# Mutating a minibinder against RNA polymerase subunit sigma-24

Target, sigma-24 from Microbacteriaceae: MGMLDWLHRPLHHRAVHVFRRAAECGDGERLAALLDPGVAVVVDAGDLEQPRIRVVHGAYEAIALLTHGMAAKPGLIIDERSVNAQAGLMLSRGGETIAAMTVDFTRGLISMVWIRLRPEKLRHWNEV

Starting binder: MEEEKEIIEAIEEFLEEFAKVIRKRLKELEDDEEKFRKFREEAYKAMDELAEKYRKRYGDNKSARHLLALLIRRFARHGFNMAYFDREERRRR

In silico complex, binder last:
Amino acid sequence: MGMLDWLHRPLHHRAVHVFRRAAECGDGERLAALLDPGVAVVVDAGDLEQPRIRVVHGAYEAIALLTHGMAAKPGLIIDERSVNAQAGLMLSRGGETIAAMTVDFTRGLISMVWIRLRPEKLRHWNEV
Amino acid sequence: MEEEKEIIEAIEEFLEEFAKVIRKRLKELEDDEEKFRKFREEAYKAMDELAEKYRKRYGDNKSARHLLALLIRRFARHGFNMAYFDREERRRR
């Protein structure tokens, strides 16, 4: 456990909260202010034996993907949660977890978004 | 844009190769904290070796080098986060 990670945890939770709200509302301008211009979004679908991974690179492309996947819709619940001591989000629908997200920061901006989808039921996010 | 698309597809292939290796091992070790931590160091090393293979394949392409540098250590950490997530999902049943 790194000293720097400990010191930045409250700021990361706050940033994840702002990020979640912007994505739910489709607020691209606000998302652009939170994301590093070279941000990458990694969508990790598939099971443990047959991983399927997609990478989206760039703020514009990331905003399109994130707003598509996180836009408010019936039954979608997004909870802010720590994942392995890292600020993150848990998405669920109908009482089932459908995705887990964590983020990485570089100089205060989100530089990576990691999305773990439950296999096969969640491919629609990958088809944006 | 087409060059970047090819680079991204190559990076996706690289990440899938790495995930196959890492996830099978992480599942085998998930209840042994010391071996899990030692494997984390091995995973960083394996990630560096795979990244070098792809760096050689794409030569001096700056976009590939930048994206690989951004991803190398962070994807290994992602692997541990997802092993943790998968383990928690199994325990909730």

Every structure and outcome here is a computed prediction, with no laboratory measurement behind it.

## L71Q + H78N + M82W

Is L71Q + H78N + M82W predicted to make a stronger binder, a weaker binder, or no change?

Result: A much stronger binder is predicted, and this variant becomes the parent, the design that mutations build on.

All three sites lie in binder helix 3. Met82 reaches only the target's Arg116, whereas Trp82 also covers Val83, Ala100, Thr102 and Trp114. Asn78 trades histidine's hydrogen bond to target Asp44 for one to Asp104. Gln71 keeps leucine's contact with target Met112 and adds a hydrogen bond to the Ser111 backbone. Broader packing and new polar contacts may both help, but their shares cannot be separated here.

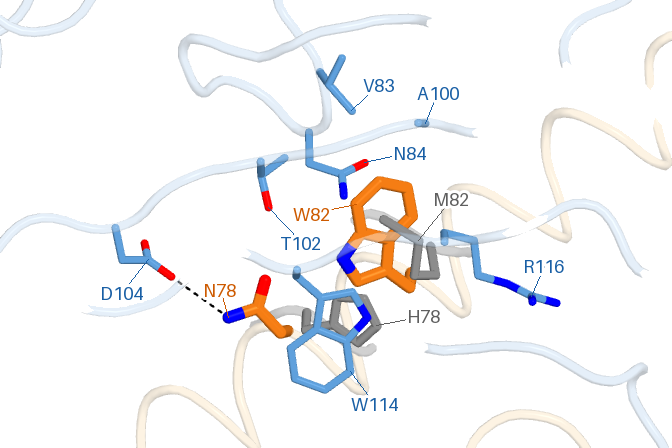
M82W and H78N near target Val83, Ala100, Thr102, Asp104, Trp114 and Arg116, with old side chains gray, new ones orange and target residues blue. In every panel, a dashed line is a polar contact in that particular model; the description keeps to bonds found in a majority of the models.

## N78Y

Relative to the parent, would N78Y be expected to raise or lower binding?

Result: Lower it sharply, most likely. The parent stays.

Tyr78 still meets the target's Trp114, but hydrogen-bonds to Gln86 instead of Asp104. Binder Gln71 and Arg74 also lose their bonds to the target backbone, suggesting that the bulky ring disturbs its neighbours.

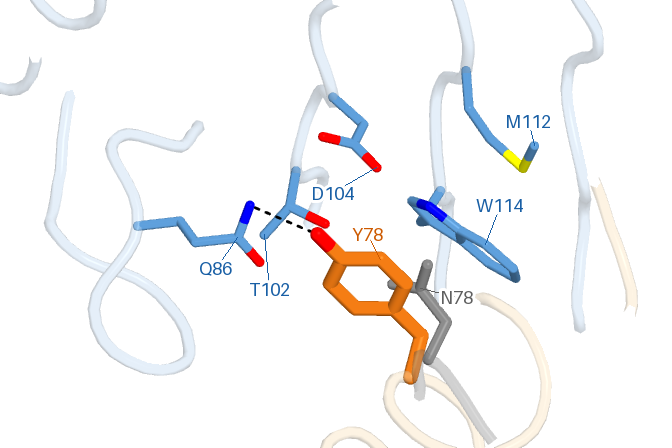
N78Y beside target Gln86, Asp104 and Trp114.

## E4K + R23M + F75Y

Is predicted binding better after E4K + R23M + F75Y, or not?

Result: No, it is predicted to be far worse.

In binder helix 1, Lys4 keeps a hydrogen bond to target His57, but uncharged Met23 loses arginine's salt bridge with Asp44. In helix 3, Tyr75 meets target Ile53 and Trp114, where phenylalanine meets Met112. The lost salt bridge is one plausible cause among several.

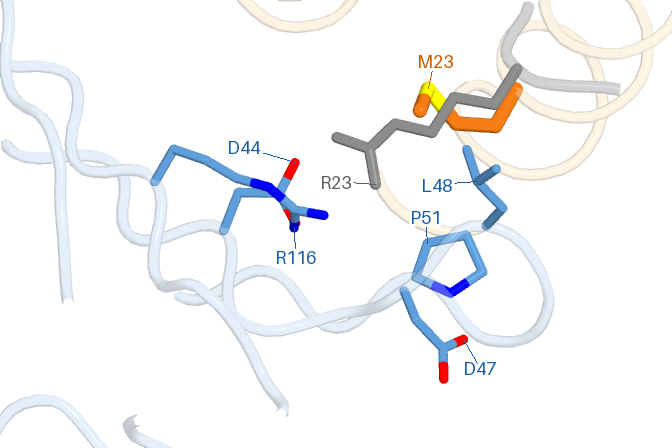
R23M near target Asp44, Leu48 and Arg116.

## I8K + L15P + A19P

How would you summarise the predicted consequence of I8K + L15P + A19P?

Result: Greatly reduced binding is predicted.

In the parent, these helix 1 residues rest against the target's Val55 and His57, Ile53, and Pro51, respectively. The variant has no reliable placement on the target. Proline lacks the backbone hydrogen a helix needs, so two probably disrupt it, while lysine adds charge at a largely nonpolar contact.

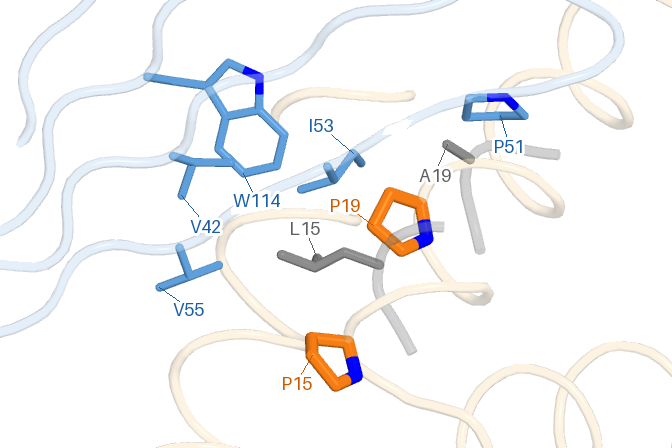
L15P and A19P, laid onto the parent's pose, near target Pro51 and Ile53.

## F85G

Could you check whether F85G is expected to give the target a stronger partner?

Result: No, a much weaker one is expected.

Binder Phe85 covers the target's Val83 and Ala100, while glycine only grazes Asn84. Removing the ring probably uncovers this nonpolar patch, and glycine may also loosen helix 3.

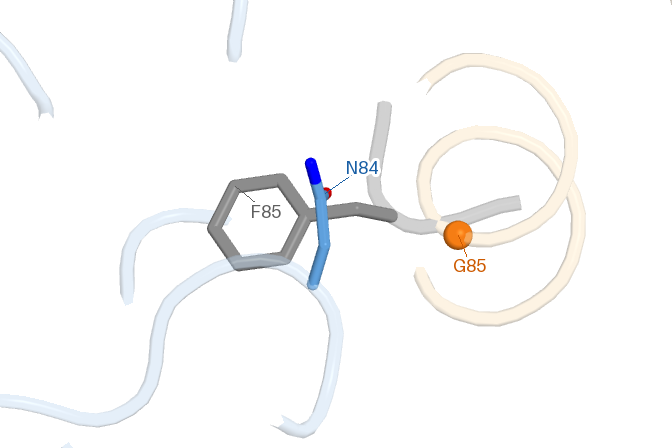
F85G near target Asn84, with the old binder laid onto the new pose.

## R23E

How might R23E affect the binder's recognition of the target?

Result: Recognition is predicted to suffer badly.

Glu23 still touches target Leu48 and removes a like-charge pairing with Arg116, but it forfeits the salt bridge with Asp44. Methionine loses that bridge too, so a positive charge here seems worth its awkward neighbour.

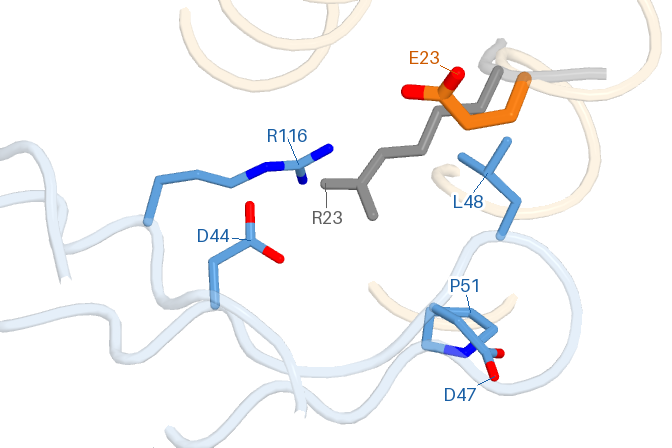
R23E near target Asp44, Leu48 and Arg116.

## I11L

Which prediction fits I11L: stronger binder, weaker binder, or no change?

Result: A stronger binder is predicted, and it becomes the parent.

Ile11, in binder helix 1, only brushes target Val55, whereas leucine settles against it. Leucine branches farther from the backbone, which apparently suits this gap.

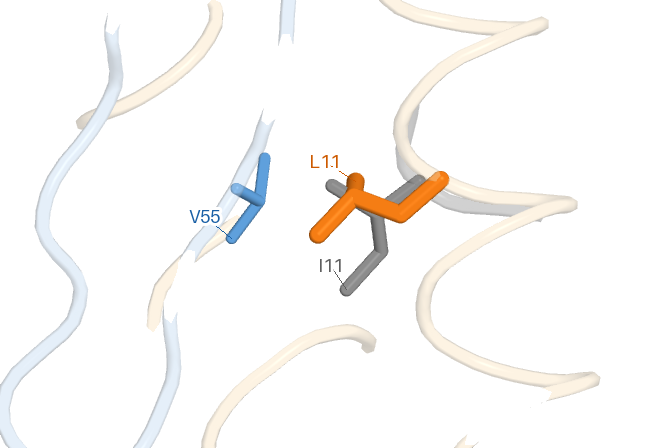
I11L beside target Val55.

## I8L + E12D + K20H

Would I8L + E12D + K20H be expected to raise or lower binding?

Result: Neither; it would likely leave binding about unchanged. The parent stays.

Leu8 shifts from target Val55 to His57. Asp12 gives up glutamate's salt bridge with target Arg54 and its bond to the Val55 backbone, bonding to His57 instead. His20 extends lysine's contact with target Pro51 along the stretch from Asp47 to Gln50. Gains and losses may cancel.

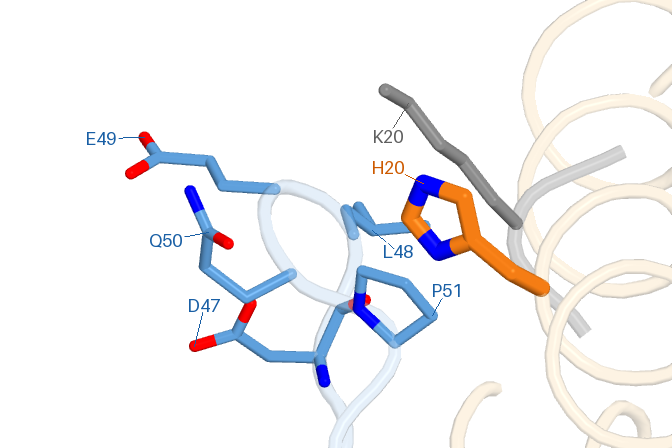
K20H beside target Asp47 through Pro51.

## E4Q + E16W + L67T

Does E4Q + E16W + L67T give better predicted binding, or not?

Result: It does not; predicted binding is much worse.

Binder positions 4 and 67 both lose touch with target His57. Trp16 lies along target Pro51, Arg52 and Ile53 as glutamate does, but loses the hydrogen bond to the Ile53 backbone. Any of these losses could matter.

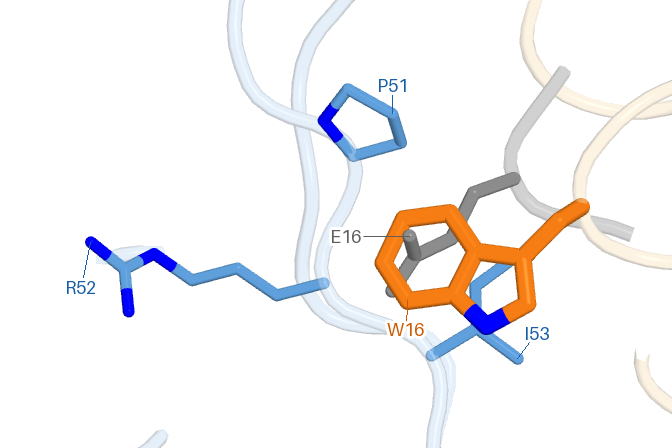
E16W beside target Pro51, Arg52 and Ile53.

## E12R + L67F + R74K

What, in brief, is the expected consequence of E12R + L67F + R74K?

Result: Sharply reduced binding is expected.

Phe67 retains the contact with target His57, but Arg12 loses the links to Arg54's charge and Val55's backbone. Binder Arg74 hydrogen-bonds to the target's Thr106, Ser111 and Phe105 backbone; lysine, lacking arginine's branched tip, keeps only the Thr106 bond. Both helices lose polar anchors, so the cost cannot be assigned to one.

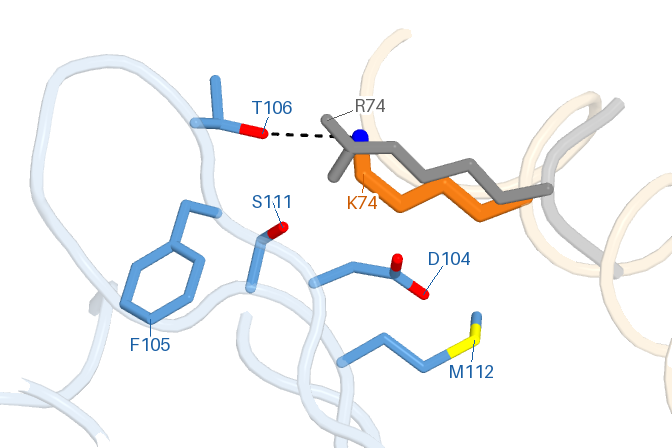
R74K near target Asp104, Phe105, Thr106, Ser111 and Met112.

## E12R

Can you tell whether E12R alone is predicted to give the target a stronger partner?

Result: No, the prediction is a far weaker one.

Arg12 still touches target Ile53 and Val55 but loses the salt bridge and backbone hydrogen bond. A positive charge probably sits poorly beside target Arg54.

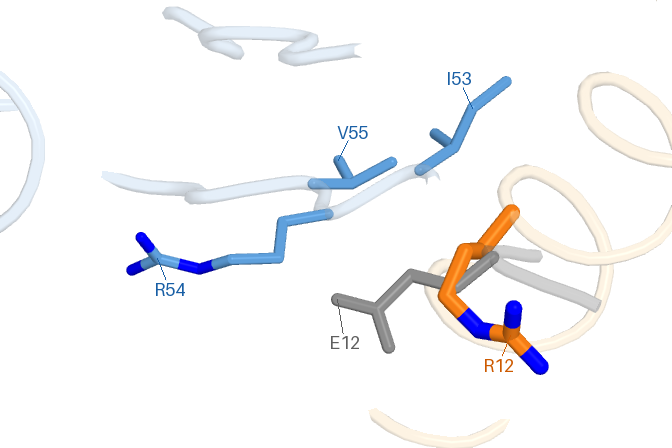
E12R near target Ile53, Arg54 and Val55.

## K20R + L29I + W82F

What might K20R + L29I + W82F do to recognition of the target?

Result: Predicted recognition suffers greatly.

Arg20 adds a hydrogen bond to target Gln50, and binder position 29 has no lasting target contact either way. Phe82 keeps target Trp114 and Arg116 and gains Ile115, but leaves Val83, Ala100, Met101 and Thr102. The smaller ring is a suspect, though not isolated here.

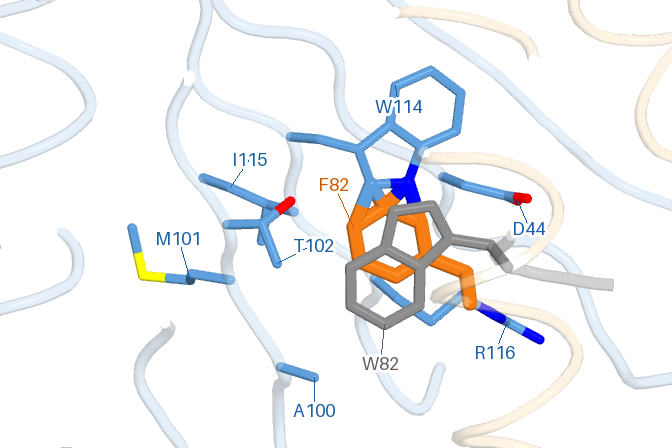
W82F near target Ala100, Thr102, Trp114, Ile115 and Arg116.

## L11I + E12D + R74Q

Where do you expect L11I + E12D + R74Q to fall: stronger, weaker, or no change?

Result: A much weaker binder is predicted.

The variant finds no dependable binding position, so its contacts cannot be read. It undoes the Leu11 mutation and shortens two polar anchors: Glu12, beside target Arg54, and Arg74, beside Thr106 and Ser111. Asp12 is tolerated in an earlier combination, which casts some suspicion on Gln74.

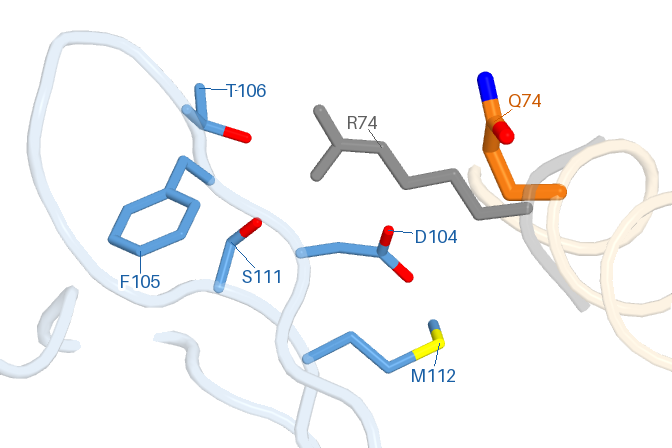
R74Q, laid onto the parent's pose, near target Phe105, Thr106 and Ser111.

## D86N

Should D86N be expected to raise or lower binding?

Result: Most likely lower it, and by a lot.

Asp86, in binder helix 3, forms a salt bridge with target Arg116. Asparagine has a similar shape but no charge, and merely skims target Leu48. Binder Trp82 also loses part of its footprint, so the bridge may help seat this end of the helix.

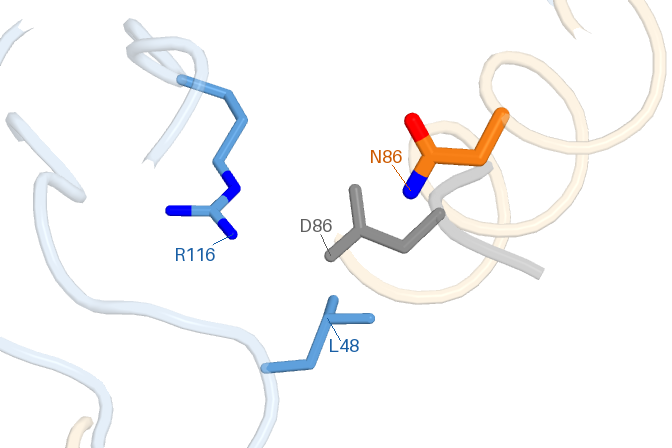
D86N near target Leu48 and Arg116.

## R74A

Is modelled binding better after R74A, or not?

Result: No, modelled binding is far worse.

Ala74 touches only target Trp114, and all of arginine's hydrogen bonds vanish. The binder shifts, with its Phe75 leaving target Val42 and Met112. Arginine appears to hold helix 3 in place.

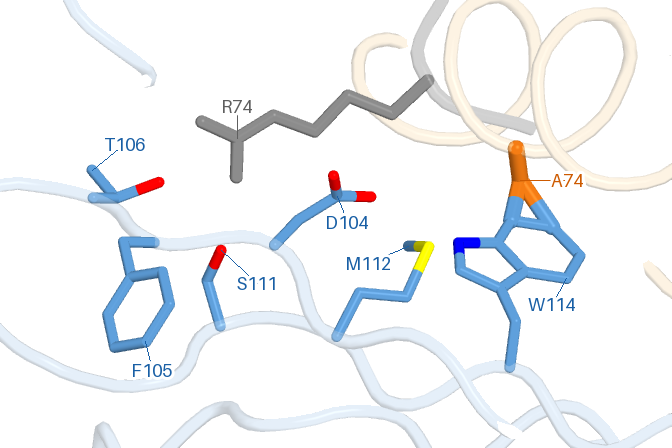
R74A near target Asp104, Thr106, Ser111, Met112 and Trp114.

## H66E

How would you sum up the predicted effect of H66E?

Result: Enhanced binding is predicted, and this variant becomes the parent.

His66, in binder helix 3, hardly reaches target His57. Glu66 hydrogen-bonds to it and also rests against Gly38. A flexible hydrogen-bond acceptor seems to suit this histidine.

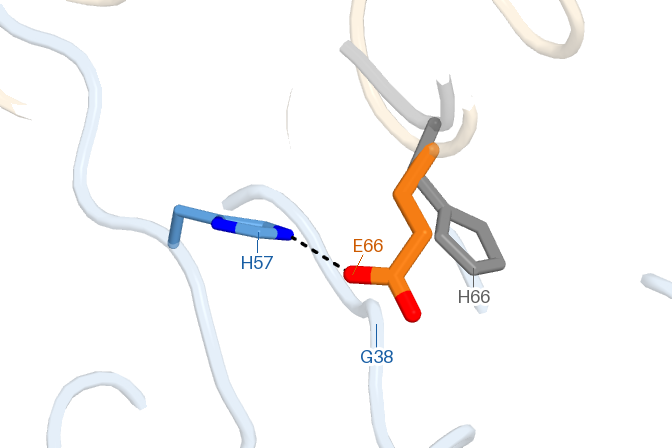
H66E beside target Gly38 and His57.

## D86E

Could you check whether D86E is predicted to give the target a stronger partner?

Result: No, a weaker one is predicted.

Glu86 keeps the salt bridge with target Arg116, but binder Phe85 loses Val83 and Ala100. The longer side chain may preserve the bridge at the expense of nearby packing. With the asparagine variant, this suggests that both charge and length matter.

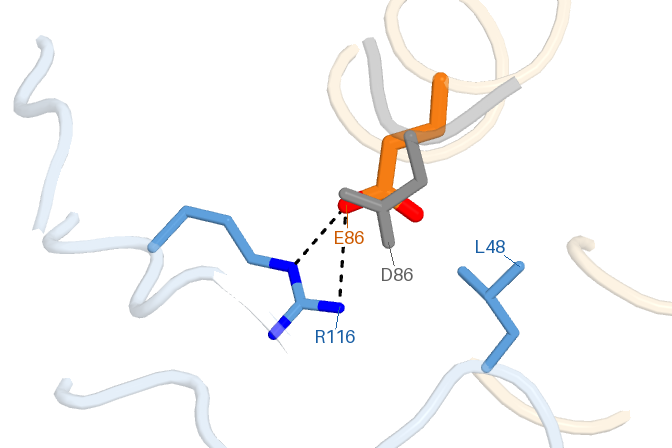
D86E near target Leu48 and Arg116.

## W82F

How might W82F on its own affect recognition of the target?

Result: Recognition is predicted to suffer heavily.

Phe82 again leaves target Val83, Ala100 and Thr102, this time picking up Asp44 and Ile115. Binder Glu66 also loses its target contacts. This mutation is enough to cause a large predicted loss, probably because one ring cannot span the surface that tryptophan covers.

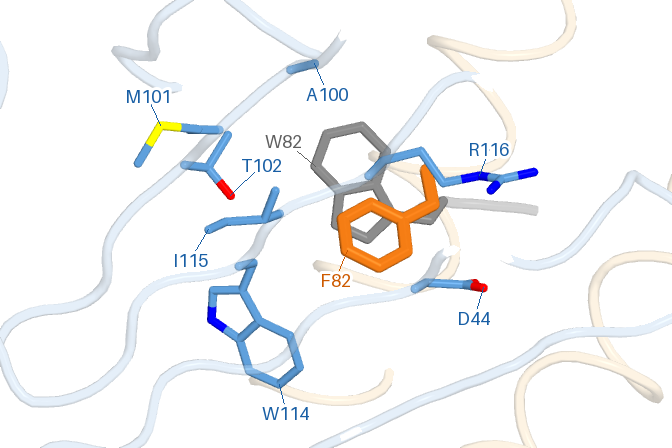
W82F near target Asp44, Ala100, Thr102, Trp114 and Arg116.

## E12Q

Is E12Q predicted to be a stronger binder, a weaker binder, or no change?

Result: A much weaker binder is predicted.

Gln12 keeps glutamate's contacts with target Arg54 and Val55, including the backbone hydrogen bond, so local contacts do not explain the drop. Losing negative charge near Arg54 is a plausible cause, consistent with arginine faring poorly and aspartate being tolerated in combination.

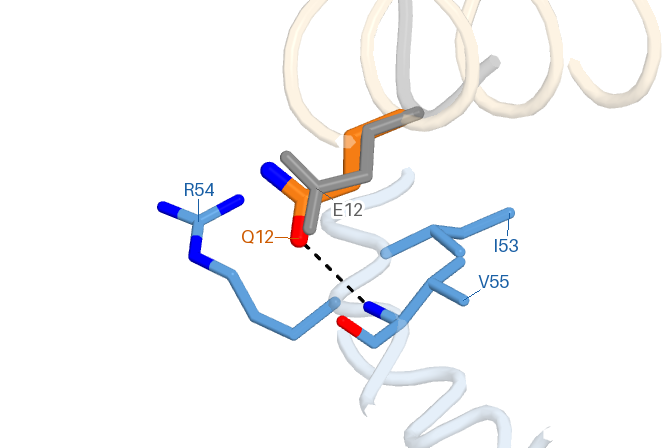
E12Q near target Ile53, Arg54 and Val55.

## What this target wants from a binder

The best design carries I11L + H66E + L71Q + H78N + M82W and is predicted to bind far better than the starting binder.

Final binder: MEEEKEIIEALEEFLEEFAKVIRKRLKELEDDEEKFRKFREEAYKAMDELAEKYRKRYGDNKSARELLALQIRRFARNGFNWAYFDREERRRR

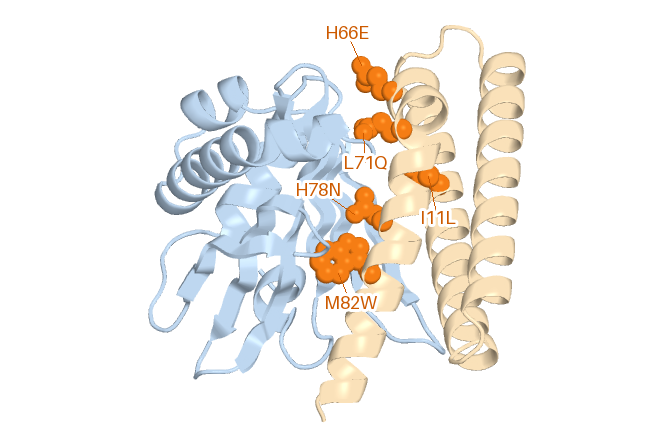
The final complex, with the target pale blue, the binder pale orange and side chains that differ from the start as orange spheres.

Along binder helix 1, the predictions favor leucine at 11 against target Val55, a negative charge at 12 near Arg54, and arginine at 23, although its salt bridge with Asp44 is absent from the final model. Leu15 and Glu16 line the same target strand, but are only mutated in combinations.

Along helix 3, they favor glutamate at 66 for target His57, arginine at 74 for the hydrogen bonds around Thr106 and Ser111, and compact asparagine over tyrosine at 78 beside Asp104. Large aromatic side chains, Trp82 and Phe85, suit the target surface around Val83 and Ala100, and short, charged Asp86 suits Arg116.

The predictions argue against reversing the charge at binder positions 12 or 23, neutralising 12 or 86, shrinking 74, 82 or 85, and probably placing prolines within helix 1. Even conservative substitutions such as E12Q, W82F and D86E weaken predicted binding.